The binding site on this target, a cyanobacterial excinuclease ABC subunit C domain protein, poses a problem of mixed chemistry. A tryptophan, leucines and alanines offer nonpolar surface, but they lie among amides, an aspartate and loop backbone. A binder has to cover the greasy parts without leaving the polar groups stranded.

Target sequence: MASYPSFSVDQILSNPNAVNPWLLEAKPFTQKRELPSVAAIYFVLRADEILYSGSSINLRKRWNGSGHRISQLIVDRPLENEIQLTWLRCQGNQRLYLQNMEMALIRGLDPLLNKTFKRTKNK

Starting nanobody: QVQLQESGGGLVQAGGSLRLSCAASGNISSIYVMGWYRQAPGKEREFVAAIERDGRTQYADSVKGRFTISRDNAKNTVYLQMNSLKPEDTAVYYCASPVYGYWGQGTQVTVSS

Computed backbone of the complex, before any changes:
């Protein structure tokens, strides 16, 4: 099993650009049933683009449940066979800072679709 | 779908240099990020270096200034130039694009003190 880059809360908040989503744990979107049941910050990748970043207390449930707008967008376009999902596991006290880390990563990495979803993300 | 084969490992004294090569059997130009990872005995595999299709690079702190990753898309090859080698660089080195599950078989690098 590979050891992936890890980051502290302070590292993410102070230097989000040090996170390269292509170097993290990954599964293709078509294998989302195999996602781990962990708290995580996740990335939606297509080729050389970061399409979206989000967070969840349970990655598997988020991507396999209802009401997940980015998952529905991937299906509707369709993009299923082009999407890789990558994630940073958040354990212990890191879970308290999921939204702070997510916001820092969105600002630093500027994913293409997070601006589009800002007005509806809080639903 | 892409097969990766590393070469260039071996035994070298501390302070020495080695150049690793990673030959790919498929079209590497469609793979945005290629990288090198390493695993020492009894340790977890760790990130070493990455290079994007456009040539932008990233390095682990432990190798910055000593290692240089490069990429030749026309030859489907990725390189790792390792200078100022230290005993703690001893490991099996893997060429990879982990987001797609592409991993080479590894090449042993041993740095004697």
């Amino acid at each position: 099993m590979a050891s992936y880059p890890s980051f502290s809360v302070d590292q993410i908040l102070s230097n989000p650009n040090a996170v390269n989503p292509w170097l993290l744990e990954a599964k293709p979107f078509t294998q989302k049933r195999e996602l781990p049941s962990v708290a995580a910050i996740y990335f939606v990748l297509r080729a050389d683009e970061i399409l979206y970043s989000g967070s969840s207390i349970n990655l598997r449930k988020r991507w396999n449940g209802s009401g997940h707008r980015i998952s529905q967008l991937i299906v509707d376009r369709p993009l299923e066979n082009e999407i890789q999902l990558t994630w940073l596991r958040c354990q212990g006290n890191q879970r308290l800072y999921l939204q702070n880390m997510e916001m820092a990563l969105i600002r630093g990495l500027d994913p293409l679709l997070n601006k589009t979803f800002k007005r509806t993300k809080n639903k | 779908q892409v097969q990766l084969q590393e070469s260039g490992g071996g035994l070298v004294q501390a302070g020495g240099s080695l150049r690793l090569s990673c030959a790919a059997s498929g079209n590497i130009s469609s793979i945005y990020v290629m990288g090198w990872y390493r695993q020492a005995p009894g340790k977890e595999r760790e990130f070493v270096a990455a290079i994007e299709r456009d040539g932008r690079t990233q390095y682990a702190d432990s190798v910055k200034g000593r290692f240089t990753i490069s990429r030749d898309n026309a030859k489907n090859t990725v390189y790792l130039q390792m200078n100022s080698l230290k005993p703690e660089d001893t490991a099996v080195y893997y060429c990879a694009s982990p987001v797609y599950g592409y991993w080479g078989q590894g090449t042993q690098v041993t740095v004697s003190s």

Residues are numbered sequentially along each chain, not by an antibody scheme. Every structure here, and every gain, loss or lack of change in binding, is a computational estimate and not a measurement. Each round mutates the parent, the best nanobody so far, and is compared with it. Mutated residues always belong to the binder.

## Round 1: positions 33 and 100

Valine 33 goes to phenylalanine and tyrosine 100 to phenylalanine. Val33, in CDR1, packs against the target's Trp22 and Leu23, while Tyr100, in CDR3, rests on its Gln84. For this variant, predicted binding deteriorates sharply. No reliable pose emerges. A ring at 33 may crowd the target, but the two mutations cannot be separated.

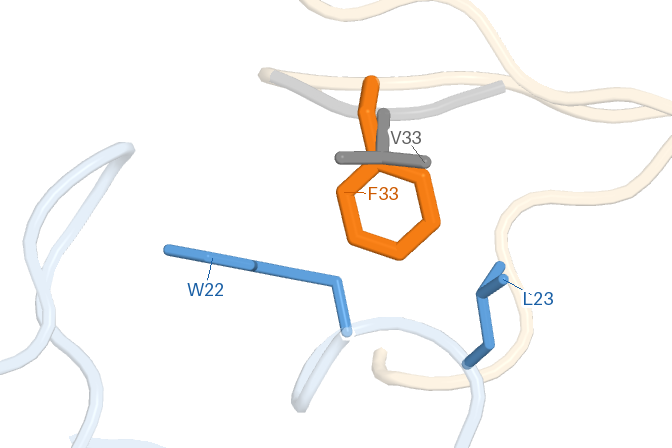
Valine 33 to phenylalanine near Trp22 and Leu23, with the old side chain gray, the new one orange and target residues blue. Here and below, any dashes link polar atoms that lie close in one sampled model; only those that persist from model to model count as bonds in the text.

## Round 2: positions 33 and 52

Valine 33 becomes glycine, and glutamate 52 becomes asparagine. Val33 covers the target's Trp22 and Leu23; Glu52, in CDR2, only grazes its Asn20. The modelled hold on the target is much looser, and the complex has no dependable arrangement. Glycine plausibly leaves nonpolar surface uncovered, though Asn52 may share the blame.

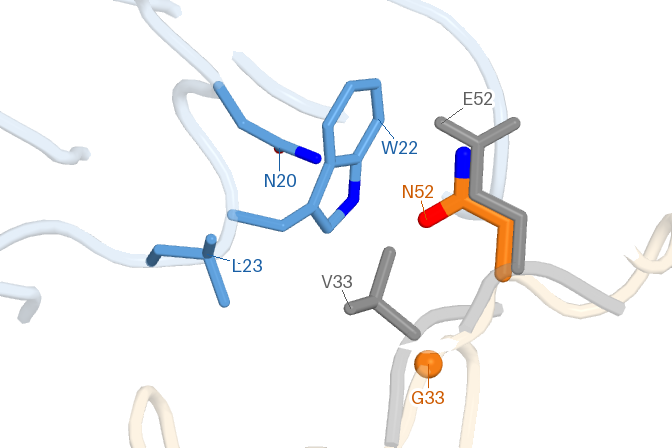
Valine 33 to glycine and glutamate 52 to asparagine, overlaid on the parent's pose, with target Asn20, Trp22 and Leu23.

## Round 3: positions 32 and 99

The mutations are tyrosine 32 to aspartate and valine 99 to leucine. Tyr32, in CDR1, lies against the target's Trp22 and Asp48, and Val99, in CDR3, against its Trp22, Ala26 and Gln84. Afterward, the predicted affinity is lower. The pose is too uncertain to read, although a longer side chain at 99 may be hard to accommodate.

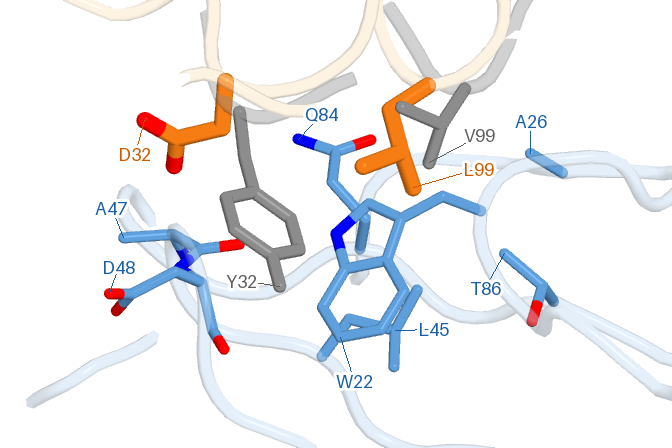
Tyrosine 32 to aspartate and valine 99 to leucine, overlaid on the parent's pose, with target Trp22, Ala26, Asp48 and Gln84.

## Round 4: positions 32 and 53

Tyrosine 32 to aspartate now comes with arginine 53 to tyrosine. Both old residues meet the target's Asp48, Tyr32 by packing and Arg53, in CDR2, through a salt bridge. Predicted binding deteriorates severely, with no trustworthy pose. Removing a positive charge while adding a negative one may sit poorly with Asp48.

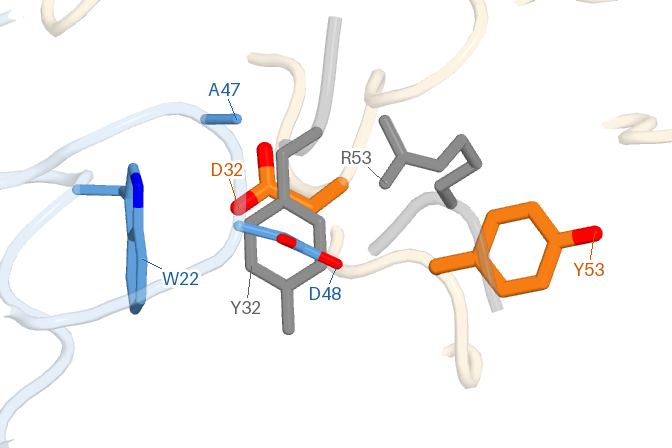
Tyrosine 32 to aspartate and arginine 53 to tyrosine, with target Trp22, Ala47 and Asp48.

## Round 5: positions 99 and 100

The changes are valine 99 to glycine and tyrosine 100 to phenylalanine. Both old side chains touch the target's Gln84, and Val99 also reaches its Trp22 and Ala26. The computed hold is tighter, and this variant becomes the parent.

Gly99 makes a backbone-to-backbone hydrogen bond with Trp22, while Phe100 settles against the target's Trp22, Ala47 and Asp48. In the binder's framework, Tyr37 and Phe47 gain packing on the target's Tyr4, although Phe47 leaves its Leu23. Losing the valine side chain may let CDR3 approach more closely and reposition the ring, but the credit belongs to the pair.

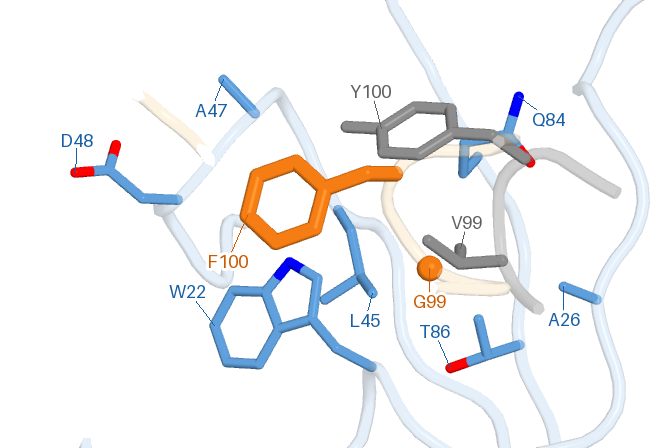
Valine 99 to glycine and tyrosine 100 to phenylalanine, with target Trp22, Ala26, Ala47, Asp48 and Gln84.

## Round 6: positions 30 and 97

Serine 30, in CDR1, goes to arginine, and serine 97, in CDR3, to lysine. The serines only brush the target's Asp48 and Trp22, respectively. After these mutations, the expected affinity is far lower, and no convincing pose forms. Ser97 may occupy a confined spot at the base of its loop, where a long, charged side chain would fit badly.

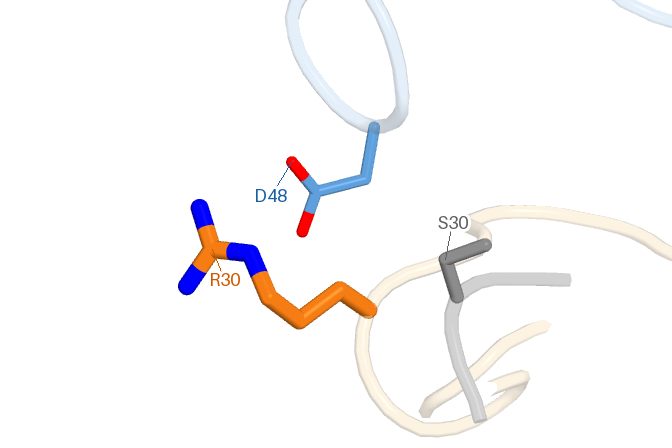
Serine 30 to arginine, with target Asp48.

## Round 7: positions 52 and 100

Glutamate 52 becomes histidine, and phenylalanine 100 returns to tyrosine. In this parent, Glu52 hydrogen-bonds to the target's Asn20, and Phe100 packs against its Trp22, Ala47 and Asp48. For this variant, binding is predicted to deteriorate. Yet His52 keeps the hydrogen bond and adds packing on Asn20, and Tyr100 keeps the same neighbors. The contacts do not explain the loss.

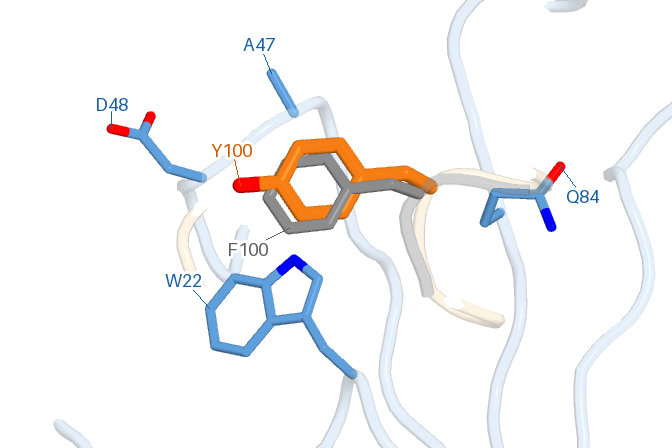
Phenylalanine 100 to tyrosine, with target Trp22, Ala47, Asp48 and Gln84.

## Round 8: positions 99 and 100

The mutations are glycine 99 to asparagine and phenylalanine 100 to leucine. Gly99 bonds to the backbone of the target's Trp22, and Phe100 covers its Trp22, Ala47 and Asp48. The modelled hold becomes much looser.

Asn99 keeps the backbone bond and packs on Trp22, but Leu100 moves to the target's Gln84. The binder's Phe47 trades its contacts with the target's Ser3 and Tyr4 for Leu23, and its Gln58 bonds to the target's Asn20. This resembles the starting arrangement, suggesting that the pair undoes much of the fit gained in round 5.

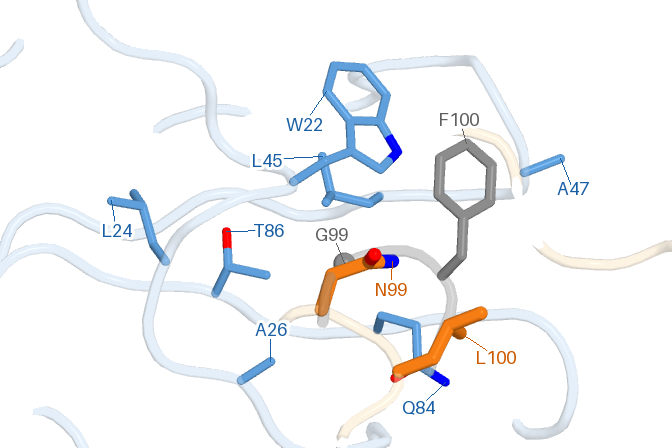
Glycine 99 to asparagine and phenylalanine 100 to leucine, with target Trp22, Ala26, Ala47 and Gln84.

## Round 9: positions 30 and 32

Serine 30 goes to alanine and tyrosine 32 to glutamate. Ser30 skims the target's Asp48, while Tyr32 both packs against it and hydrogen-bonds to it. The predicted affinity afterward is about the same, so the parent stays. Neither new residue keeps a steady contact. The tyrosine therefore looks dispensable, and an acid at 32 is not always costly.

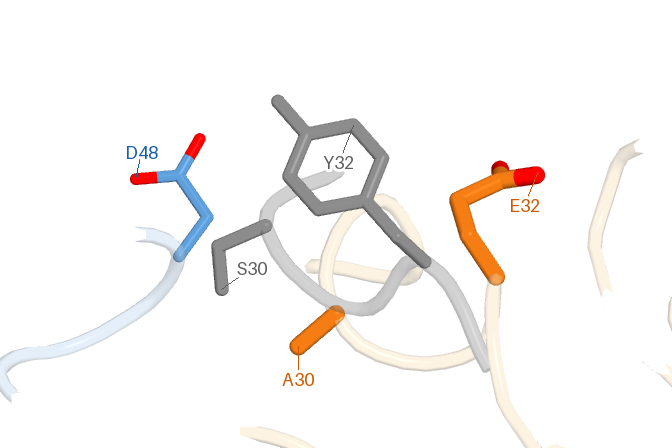
Serine 30 to alanine and tyrosine 32 to glutamate, with target Asp48.

## Round 10: positions 97 and 101

Serine 97 becomes threonine, and glycine 101 becomes leucine. These CDR3 residues lightly touch the target's Trp22 and Gln84, respectively. Computed binding deteriorates steeply, leaving no reliable pose. Both mutations add bulk, which may disturb the loop shape that presents Gly99 and Phe100.

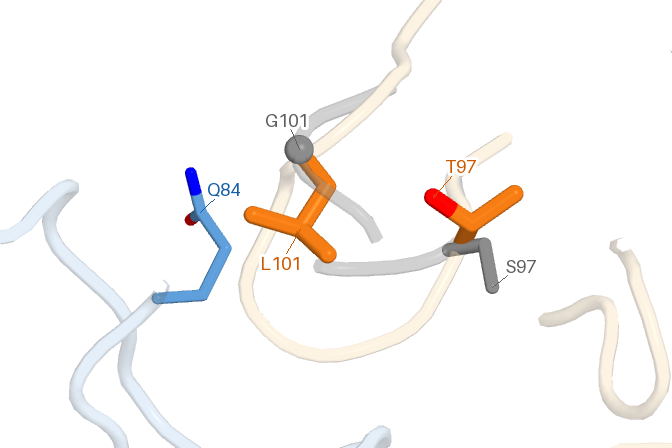
Serine 97 to threonine and glycine 101 to leucine, overlaid on the parent's pose, with target Gln84.

## Round 11: positions 100 and 101

The changes are phenylalanine 100 to histidine and glycine 101 to glutamine. Phe100 sits against the target's Trp22, Ala47 and Asp48, and Gly101 grazes its Gln84. The predicted hold is far looser.

His100 keeps Trp22 and Ala47 but loses Asp48. Gln101 packs on the target's Ala26, Lys27 and Pro28, and hydrogen-bonds to Gln84 and the Ala26 backbone. Other contacts appear too, including a salt bridge from the binder's Arg53 to Asp48. These gains leave the loss unexplained, though a polar ring at 100 or strain from replacing glycine could outweigh them.

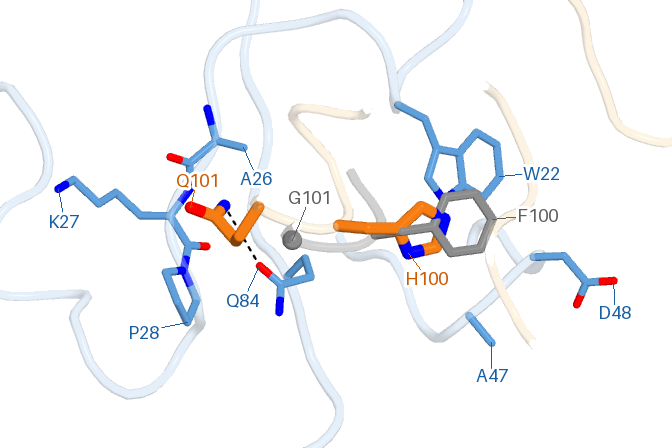
Phenylalanine 100 to histidine and glycine 101 to glutamine, with target Trp22, Ala26, Lys27, Pro28, Ala47 and Gln84.

## Round 12: positions 33 and 100

Valine 33 goes to phenylalanine and phenylalanine 100 to tryptophan. Both old residues touch the target's Trp22; Val33 also meets its Leu23, and Phe100 its Ala47 and Asp48. After these mutations, the modelled affinity is lower. Trp100 keeps the same partners, but Phe33 exchanges Leu23 for the target's Asn20. The binder's Glu52 gains packing on Asn20, while its Tyr32 stops packing on Asp48. Giving up a nonpolar match with Leu23 may contribute to the decline.

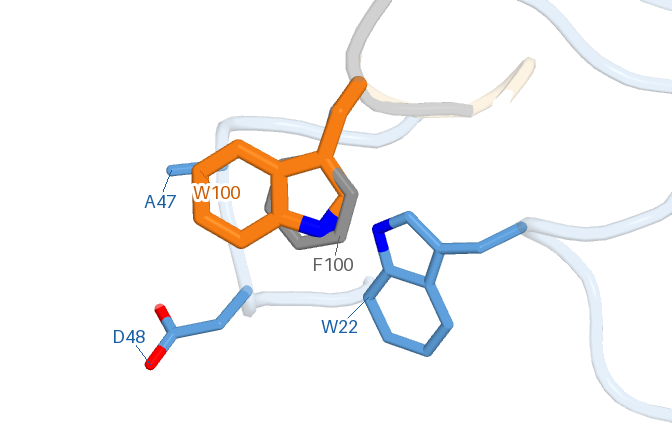
Phenylalanine 100 to tryptophan, with target Trp22, Ala47 and Asp48.

## Round 13: positions 30 and 32

The mutations are serine 30 to isoleucine and tyrosine 32 to glycine. Ser30 has only a glancing contact with the target's Asp48, whereas Tyr32 packs on it and hydrogen-bonds to it. For this variant, predicted binding improves, and it becomes the parent. Ile30 just reaches the target's Ala47 and Asp48, and Gly32 has no lasting contact. So little contact does not account for the gain; CDR1 may simply settle more comfortably.

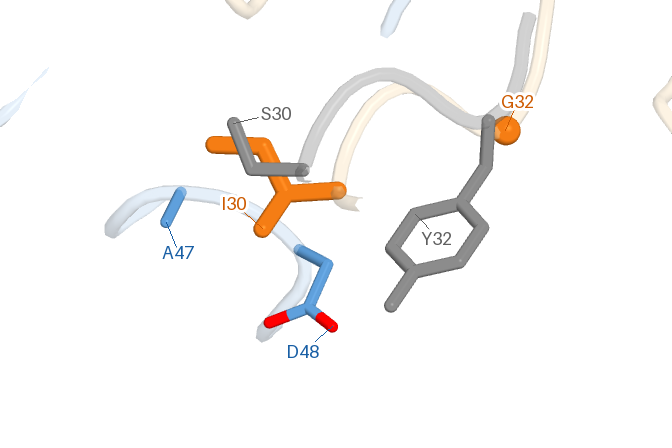
Serine 30 to isoleucine and tyrosine 32 to glycine, with target Ala47 and Asp48.

## Round 14: positions 30 and 97

Isoleucine 30 becomes leucine, and serine 97 becomes glycine. Ile30 brushes the target's Ala47 and Asp48, and Ser97 its Trp22. The computed hold is much looser, with no credible pose. Larger and smaller replacements at 97 have now both accompanied large predicted losses, hinting that serine supports the loop's shape, although it is never mutated alone.

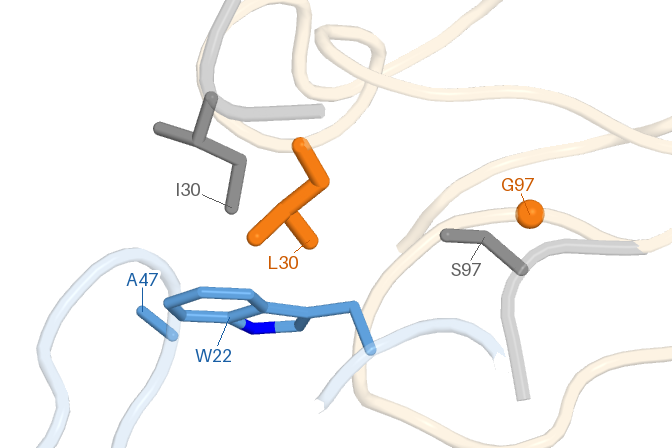
Isoleucine 30 to leucine and serine 97 to glycine, overlaid on the parent's pose, with target Trp22 and Ala47.

## Round 15: positions 35 and 100

Glycine 35 goes to valine and phenylalanine 100 to aspartate. Gly35, at the end of CDR1, grazes the target's Leu23, and Phe100 covers its Trp22, Ala47 and Asp48. The expected affinity is then far lower, and the pose is unresolved. Aspartate would replace a nonpolar ring with negative charge beside Asp48, and valine may crowd Leu23. Either could be responsible.

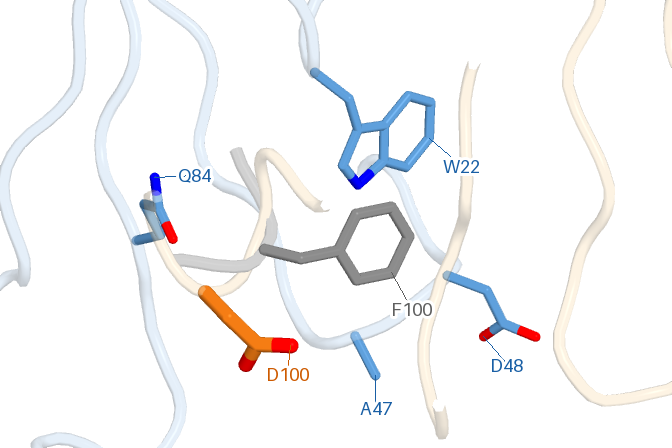
Phenylalanine 100 to aspartate, with target Trp22, Ala47, Asp48 and Gln84.

## Round 16: positions 30 and 98

The changes are isoleucine 30 to tyrosine and proline 98 to phenylalanine. Ile30 lightly contacts the target's Ala47 and Asp48. Pro98, in CDR3, packs on its Leu23 and bonds through the backbone to its Gln84. Predicted binding deteriorates greatly, and no dependable complex forms. Proline probably stiffens the loop as well as fitting Leu23, though the effect of Tyr30 cannot be excluded.

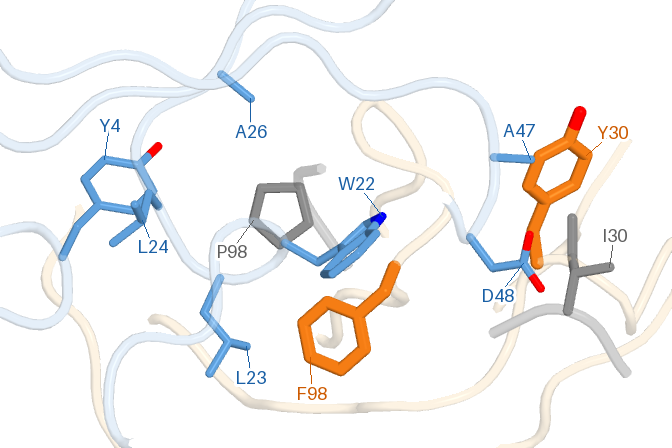
Isoleucine 30 to tyrosine and proline 98 to phenylalanine, overlaid on the parent's pose, with target Trp22, Leu23, Ala47 and Asp48.

## Round 17: positions 32 and 34

Glycine 32 becomes histidine, and methionine 34 becomes leucine. Neither old CDR1 residue has a steady contact with the target. The modelled hold is tighter, and both mutations are kept. His32 packs on the target's Trp22, and Leu34 just touches its Leu23. The binder's Ile30 and Glu46 also gain packing on the target's Asp48 and Ser3, respectively. Added cover for the tryptophan and a better-seated CDR1 may both contribute.

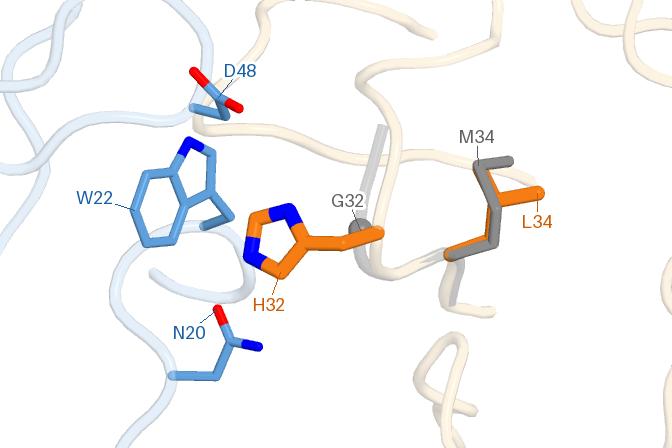
Glycine 32 to histidine and methionine 34 to leucine, with target Asn20, Trp22 and Asp48.

## What the target wants

The round 17 variant is the best overall, with a confidently modelled interface and far better predicted binding than the start. It carries Ile30, His32, Leu34, Gly99 and Phe100.

Final nanobody: QVQLQESGGGLVQAGGSLRLSCAASGNISIIHVLGWYRQAPGKEREFVAAIERDGRTQYADSVKGRFTISRDNAKNTVYLQMNSLKPEDTAVYYCASPGFGYWGQGTQVTVSS

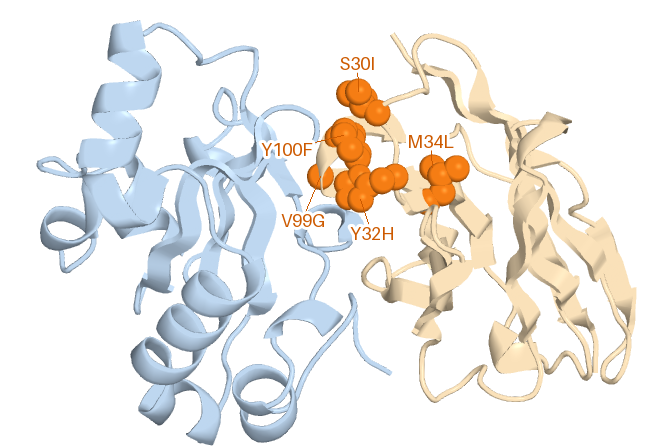
The final complex, with the target pale blue, the binder pale orange and side chains that differ from the start as orange spheres.

The predictions favor a binder built around the target's Trp22 and Leu23. Trp22 takes a backbone hydrogen bond from Gly99 and packing from the rings of His32 and Phe100. Leu23 is covered by the compact, nonpolar Val33, Ala50 and Pro98, and its backbone bonds to the binder's Tyr37. Phe100 and Ile30 supply nonpolar cover for the target's Ala47 and Asp48.

At the edges, the binder's Tyr37, Glu46 and Phe47 hold the target's Ser3 to Pro5 stretch, with the two aromatics against Tyr4. The binder's polar Glu52 and Arg56 bond to the target's Asn20 and Asn17 backbone, respectively.

Because mutations always come in pairs, advice on single positions is inference. Position 32 appears fairly tolerant, while CDR3 looks exacting. The predictions favor keeping serine at 97, proline at 98 and glycine at 99 and 101, and they disfavor bulk at 35, a ring or glycine at 33, and smaller, larger or more polar substitutes for Phe100.